Engineer: A phenylalanine sits among isoleucines on the strands of our target, UPF0235 protein DRJ52_04090 from a Thermoprotei archaeon.

The target is: MANYLIEDRDGVFLKVMVKSRAKANRIVGVEGDYLVVEIAAPPTAGRANTELLKFLRKELGVSQIAIIRGMRSRDKILFLRDADPAKVREAIEKILGESS

The starting nanobody, numbered sequentially, is: QVQLVESGGGSVQPGESLRLSCQASGRTVSLLIMAWYRQAPGKQRELVARIFIIGLISYGDSAWGRFTISRDNTRNTVYLQMTSLNVEDTAVYYCNGIEIPFRTSKPAQHYWGRGTQVTVSS

A model of the two together, with the target as the first chain:
Amino acid sequence: MANYLIEDRDGVFLKVMVKSRAKANRIVGVEGDYLVVEIAAPPTAGRANTELLKFLRKELGVSQIAIIRGMRSRDKILFLRDADPAKVREAIEKILGESS
Amino acid sequence: QVQLVESGGGSVQPGESLRLSCQASGRTVSLLIMAWYRQAPGKQRELVARIFIIGLISYGDSAWGRFTISRDNTRNTVYLQMTSLNVEDTAVYYCNGIEIPFRTSKPAQHYWGRGTQVTVSS
């Protein structure tokens, strides 16, 4: 069972580990309980955070996403408001299957 | 043991205000994602308001503009200030807390209070 995704009555929590200064934006794998996401932006001035949210919004097909913990850490908890847990899990697993 | 205890419910007339309180024990409210839910008879439990650890606040559609969630860390309490109440606000209001372990492999924990009745009658 993937521990990076926590179902909620009103959305989905994701535990992510951001690797900034990457060549491209990618969901690359799982380490421990965290979904590893590479972000093509520096970690300074909120740039990586902005790019992370933009990337995941598009990649996972969700409209409302926020960092609710770990604003200044590579390890973050995100909340995807109104997201369907099954659809989010399926999207991530498809991406990880294509990258394996 | 984490416990959440609601208080402040009661009967009021349309247009009146109430303040609900949720006092936590066994954990500090600053370490939990705290929320108010409500359930009217025959309806599904719905989110009223949520306050995240970082202070970000999210409101359910029914609460927009009329209800305010707040957190008092010194009293270990979360409040719901309800104004301009109408009959459709009649429900049992539940306090909810979510603990998501950070940088550990422990599972997330969900906590619920027993609820407090709010009745708005004309």
């Amino acid at each position: 069972m993937a521990n990076y995704l926590i179902e909620d009555r009103d959305g989905v929590f994701l535990k992510v580990m951001v690797k900034s200064r990457a060549k491209a934006n990618r969901i690359v794998g799982v380490e421990g309980d965290y979904l590893v996401v590479e972000i093509a932006a520096p970690p300074t001035a909120g740039r990586a955070n902005t790019e992370l949210l933009k990337f995941l919004r598009k990649e996972l097909g969700v409209s409302q996403i926020a960092i609710i913990r770990g604003m200044r850490s590579r390890d973050k908890i995100l909340f995807l408001r109104d997201a369907d847990p099954a659809k989010v899990r399926e999207a991530i697993e498809k991406i990880l299957g294509e990258s394996s | 043991q984490v416990q959440l205890v609601e208080s402040g419910g009661g009967s009021v007339q349309p247009g009146e205000s109430l303040r609900l309180s949720c006092q936590a024990s066994g954990r500090t409210v600053s370490l939990l994602i705290m929320a108010w839910y409500r359930q009217a008879p025959g309806k599904q439990r719905e989110l009223v308001a949520r306050i995240f650890i970082i202070g970000l606040i999210s409101y359910g559609d029914s609460a927009w503009g009329r209800f305010t969630i707040s957190r008092d860390n010194t009293r270990n309490t979360v409040y719901l200030q309800m104004t301009s109440l109408n009959v459709e606000d009649t429900a049992v209001y539940y306090c909810n807390g979510i603990e998501i372990p950070f940088r550990t492999s422990k599972p997330a924990q969900h906590y619920w209070g027993r609820g407090t009745q709010v009745t708005v009658s004309s």

Analyst: That is the target's F13. Every structure and binding change here comes from prediction, not experiment. Each round is compared with the reference, the best design so far.

Engineer: What about F52E and I54V in the binder's CDR2? F52 rests on target F13, I68 and F79, and I54 on I68.

Analyst: They are predicted to impair binding severely, with no reliable pose. A charge probably suits that hydrophobic patch poorly.

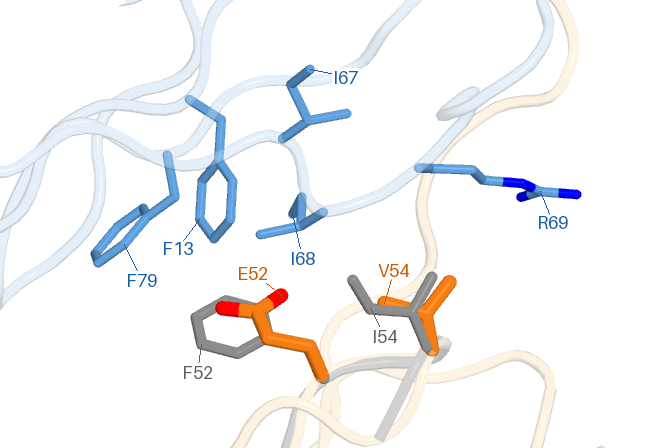
F52E and I54V overlaid on the earlier pose near target F13, I68 and F79, with old side chains gray, new ones orange and target residues blue. Here and below, any dashes link polar atoms that lie close in one sampled model; the text goes by what most predictions agree on, which may be fewer bonds.

Engineer: Next are R50I, S58H, F102D and A108T. R50 pairs with target D8, S58 hydrogen-bonds to R81, F102 contacts R69 and D75 through I77, and A108 meets I6.

Analyst: Predicted binding is greatly impaired, and placement is uncertain. Losing a salt bridge or putting aspartate beside target D75 could each contribute.

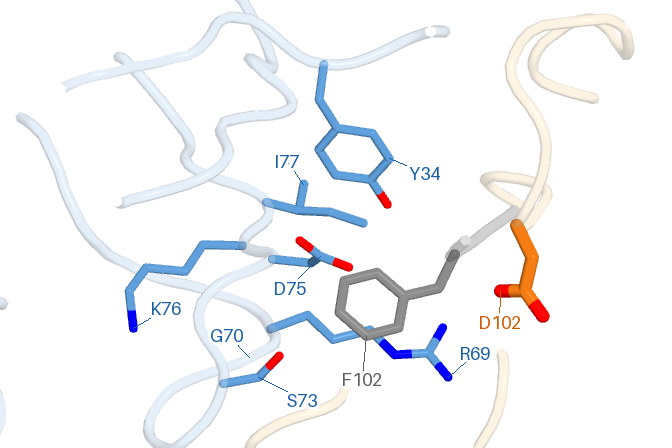
F102D overlaid on the earlier pose near target R69, D75, K76 and I77.

Engineer: And F52S, I54T, L56Y and P101K? Besides those CDR2 contacts, L56 grazes target A66 and I68, while P101's backbone bonds to K15.

Analyst: These are predicted to impair binding sharply. No dependable pose emerges, perhaps because serine cannot cover the patch as phenylalanine does.

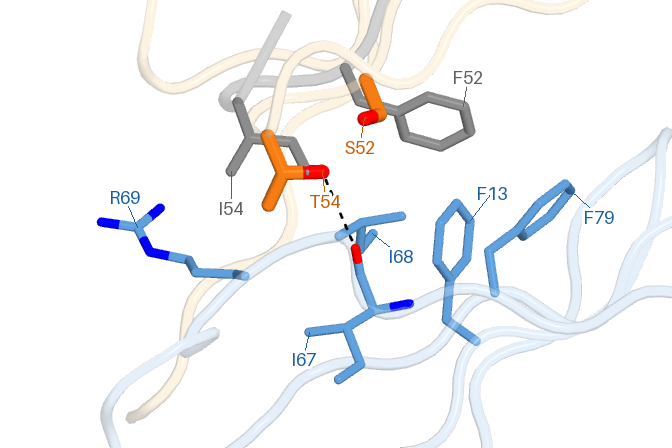
F52S and I54T near target F13, I68 and F79.

Engineer: Take I33M, I54T, I98F and R103S. I33 and I98 touch target F13, I54 touches I68, and CDR3's R103 bonds to Y34, S73 and D75.

Analyst: The set is predicted to impair binding heavily. The hydrophobic contacts persist, but S103 only brushes target K15, and binder Y37 releases R9 and D10. The lost D75 salt bridge is a plausible cause.

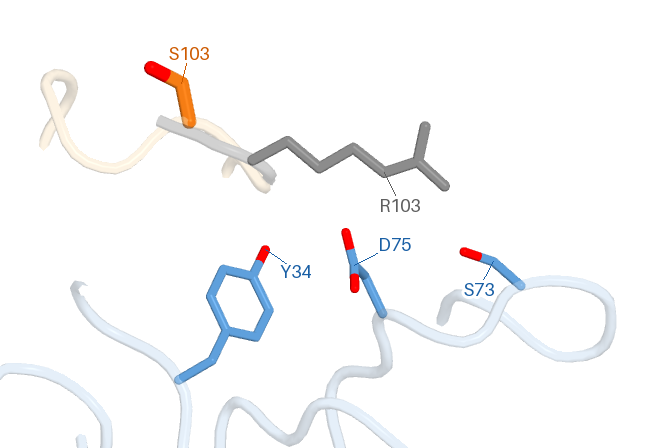
R103S near target Y34, S73 and D75.

Engineer: How about F52Y, Y59R, P101E and S105W? F52 covers the patch, the backbones of Y59 and P101 bond to target R81 and K15, and S105 skims D33.

Analyst: Binding is predicted to be badly impaired. Without a trustworthy pose, the cause is unclear.

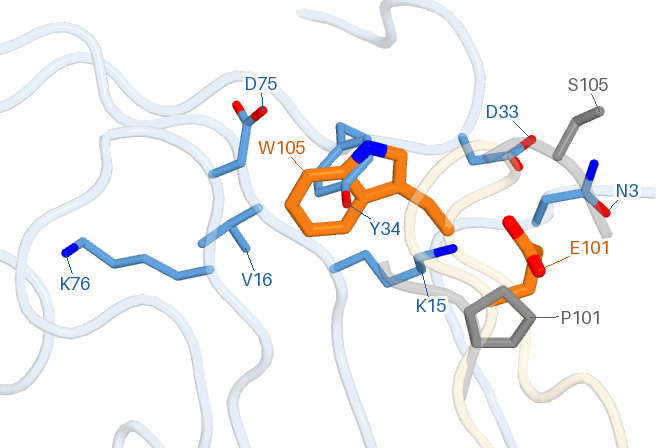
P101E and S105W overlaid on the earlier pose near target K15, D33 and D75.

Engineer: Consider I54T, S58T, E99V and T104S. I54 meets target I68, S58 bonds to R81, E99 has no stable contact, and T104 grazes K15 and D33.

Analyst: They are predicted to improve binding, and all enter the reference. T54 keeps I68, T58 lies against R81, and V99 makes no lasting contact. S104 gains a backbone hydrogen bond to K15, which may help secure CDR3.

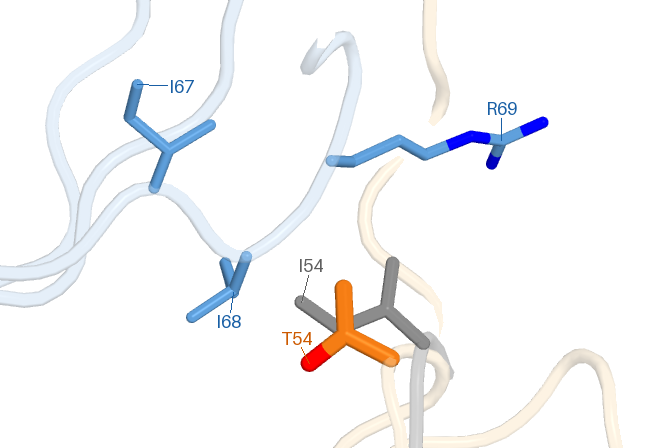
I54T near target I67, I68 and R69.

Engineer: What of V29S, I33A, I57L and P101Y? I33 touches target F13, P101's backbone bonds to K15, and the others lack steady contacts.

Analyst: Predicted binding improves, so all four carry forward. Y101 keeps the bond, S29 brushes target R69, and A33 and L57 have no steady partner. Binder L32 now meets F13 and I68, and L31's backbone bonds to R69, though F102 leaves R69 and I77. CDR1 seems to settle into a better fit.

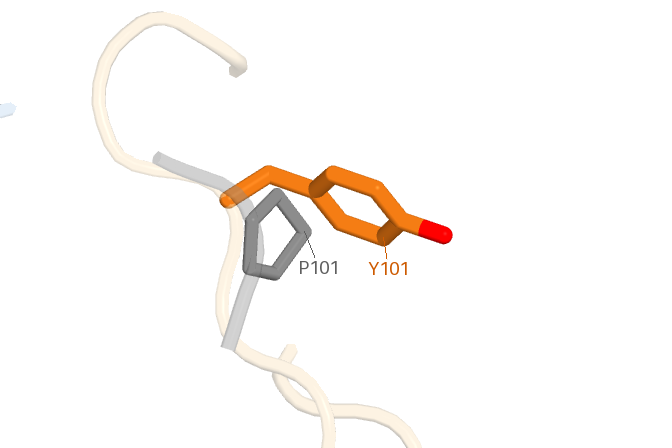
P101Y, with no target residue close enough to draw.

Engineer: Now F52D and R103L. F52 covers the patch, and R103 pairs with target D75, near R74.

Analyst: The pair is predicted to impair binding drastically. The pose changes, with D52 pairing with target R69 and L103 meeting R57 and I65. Each substitution presumably removes an anchor of the earlier pose.

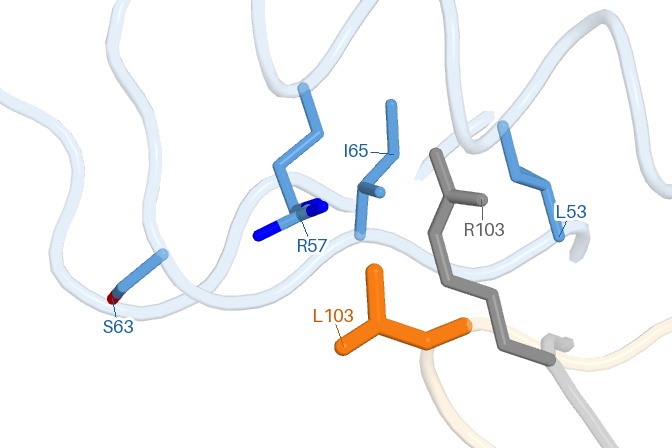
R103L near target R57 and I65, with the old binder overlaid on the new pose.

Engineer: And S30D with P107G? S30 lightly touches target R69, and P107 has no regular partner.

Analyst: Together they are predicted to improve binding and join the reference. D30 and S29 gain backbone bonds to target R69, S104 adds one to D33, and G107 grazes I6. Aspartate may suit the nearby positive charge, while glycine may relax CDR3.

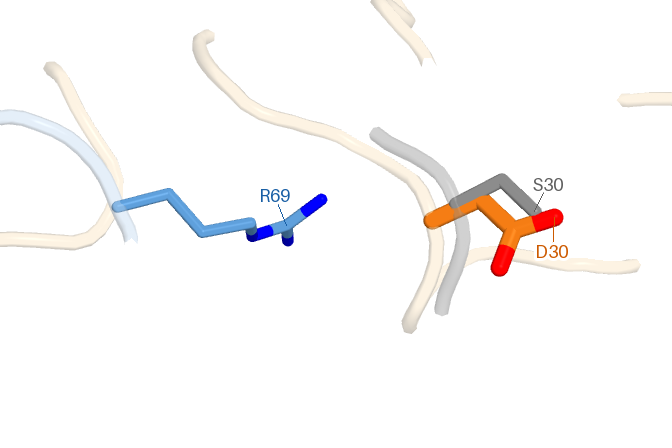
S30D beside target R69.

Engineer: Then R103V and S105M? R103 pairs with target D75, and S105 skims N3 and D33.

Analyst: They are predicted to impair binding substantially. M105 makes the same light contacts, V103 only brushes target D33 and Y34, and F102 shifts off K15 and V16. Valine cannot form the salt bridge, which likely matters.

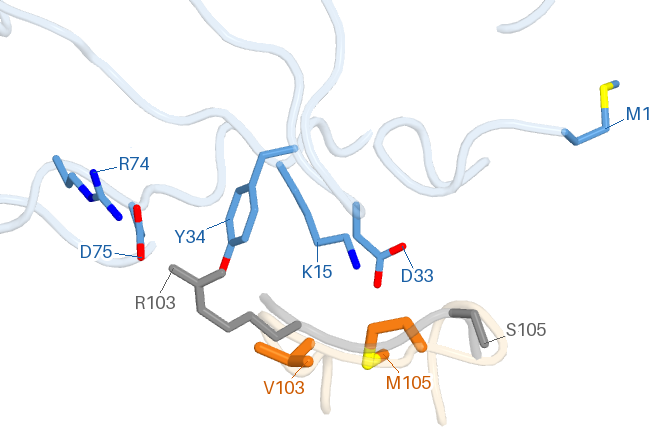
R103V and S105M near target D33, R74 and D75.

Engineer: Take F52Y, Y101F, R103V and G107S. The old residues meet the patch and target K15, D75 and I6, respectively.

Analyst: Predicted binding is strongly impaired, with no convincing pose. Losing arginine may contribute, so tyrosine's extra hydroxyl cannot be singled out.

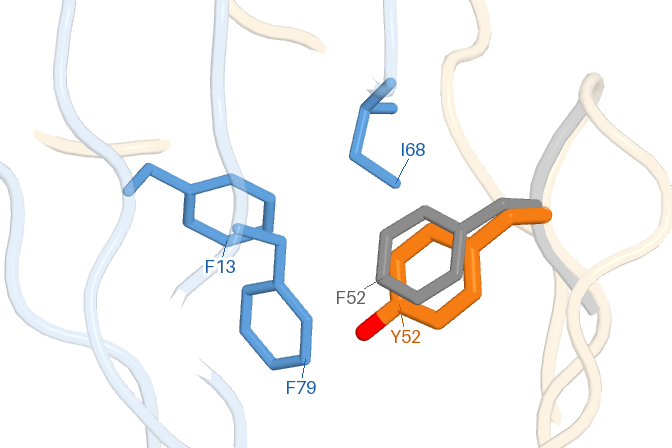
F52Y near target F13, I68 and F79.

Engineer: What about Y101Q, F102L, S104N and A108Y? The first three have backbone bonds to target K15, and S104 also to D33. F102 lies against K15 through M17, Y34, D75 and K76, while A108 grazes I6.

Analyst: These are predicted to impair binding markedly. Y108 gains target F13 and D8 and Q101 keeps its bond, but L102 packs only against Y34 and I77, and N104 loses both bonds. Reduced CDR3 contact may outweigh the gains.

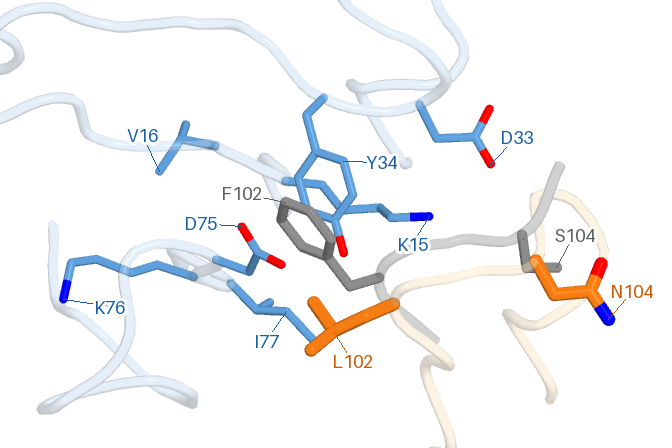
F102L and S104N near target K15, D33, Y34 and I77.

Engineer: Next come L32I, I100H, S104N and H110A. L32 touches target F13, I68 and R69, and I100 touches I6, F13, K15 and I77. S104 has its two bonds, and H110 no stable contact.

Analyst: Binding is predicted to be greatly impaired. H100 loses target F13, I32 loses R69, and N104 loses its bonds. D30 gains a salt bridge to R69, apparently too little to replace CDR1's three lost backbone bonds there.

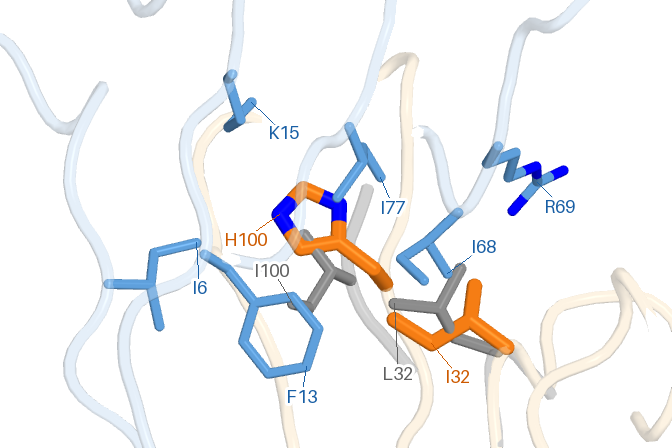
L32I and I100H near target F13, K15, I68 and R69.

Engineer: How do S29N, L32M, F102W and S104N fare? S29's backbone bonds to target R69, L32 meets F13, I68 and R69, and F102 and S104 hold K15.

Analyst: They are predicted to impair binding severely. N29 loses its bond, M32 leaves target F13, W102 and N104 release K15, and R103 loses D75. The larger ring may displace CDR3.

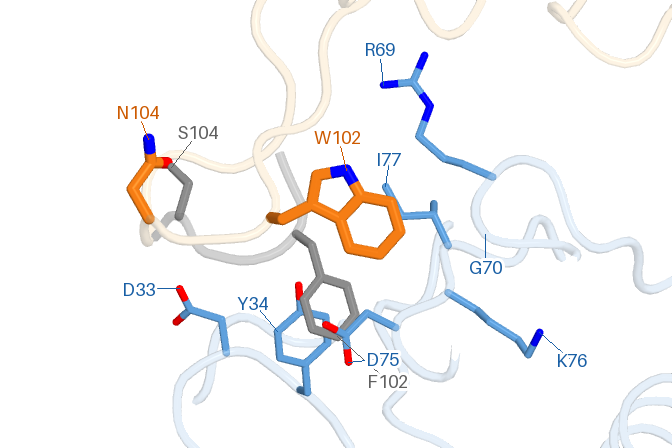
F102W and S104N near target D33, Y34, R69 and D75.

Engineer: And F52L, I98S, I100Y and A108V? F52 and I100 both press on target F13, I98 grazes D8 and F13, and A108 grazes I6.

Analyst: Predicted binding is sharply impaired, leaving no credible pose. Reshaping several contacts around F13 may spoil the fit.

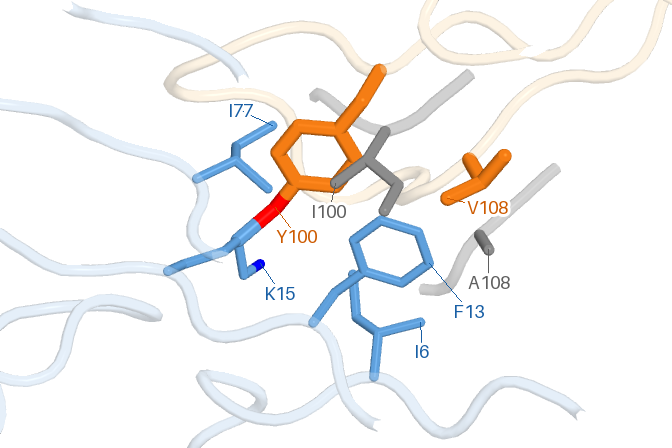
I100Y and A108V near target I6, F13, K15 and I77.

Engineer: Consider D30Y, L31H, L32I and L56F. The first two bond to target R69 through their backbones, L32 meets F13, I68 and R69, and L56 skims A66 and I68.

Analyst: The group is predicted to impair binding heavily. Yet the CDR1 contacts survive and F56 reaches target F79 and R81, so the contacts offer no explanation.

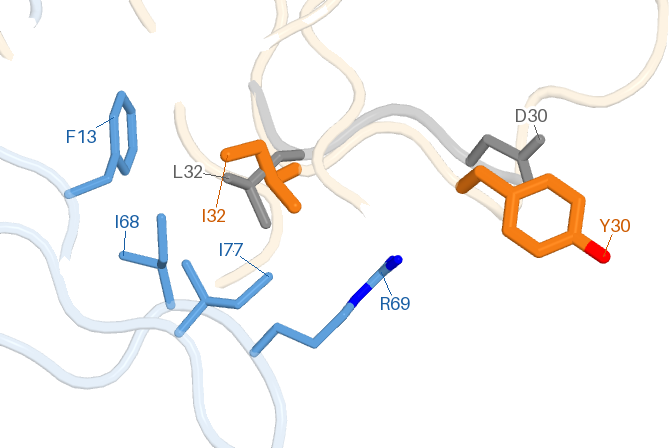
D30Y and L32I near target F13, I68 and R69.

Engineer: Which design is best overall?

Analyst: The reference from round nine, predicted to bind far better than the start. It carries V29S, S30D, I33A, I54T, I57L, S58T, E99V, P101Y, T104S and P107G.

Its sequence is: QVQLVESGGGSVQPGESLRLSCQASGRTSDLLAMAWYRQAPGKQRELVARIFITGLLTYGDSAWGRFTISRDNTRNTVYLQMTSLNVEDTAVYYCNGIVIYFRSSKGAQHYWGRGTQVTVSS

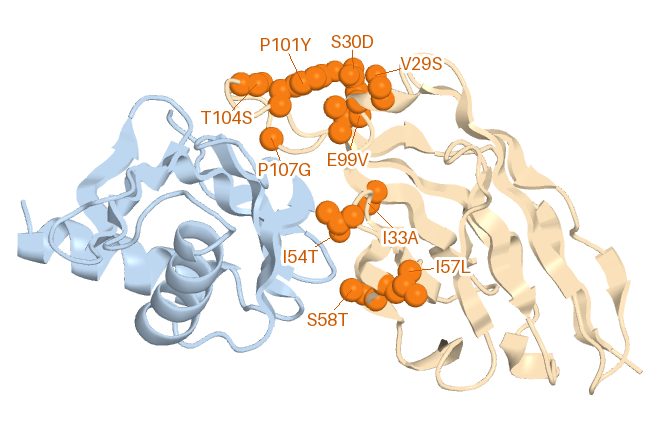
The final complex, with target pale blue, binder pale orange and substituted side chains as orange spheres.

Engineer: What does this target want from a binder?

Analyst: The predictions favor hydrophobic cover around target F13 from binder L32, F52 and I100, with F102's ring beside K15 and Y34. They favor arginines at binder positions 50 and 103, pairing with target D8, D10 and D75. Backbone bonds complete the interface, from binder residues 29 to 31 to target R69, and from 101, 102 and a small serine at 104 to K15.

They disfavor replacing F52, F102 or R103, altering L32 or I100, and asparagine at 104. Substitutions always come in groups, however, so each preference remains an inference.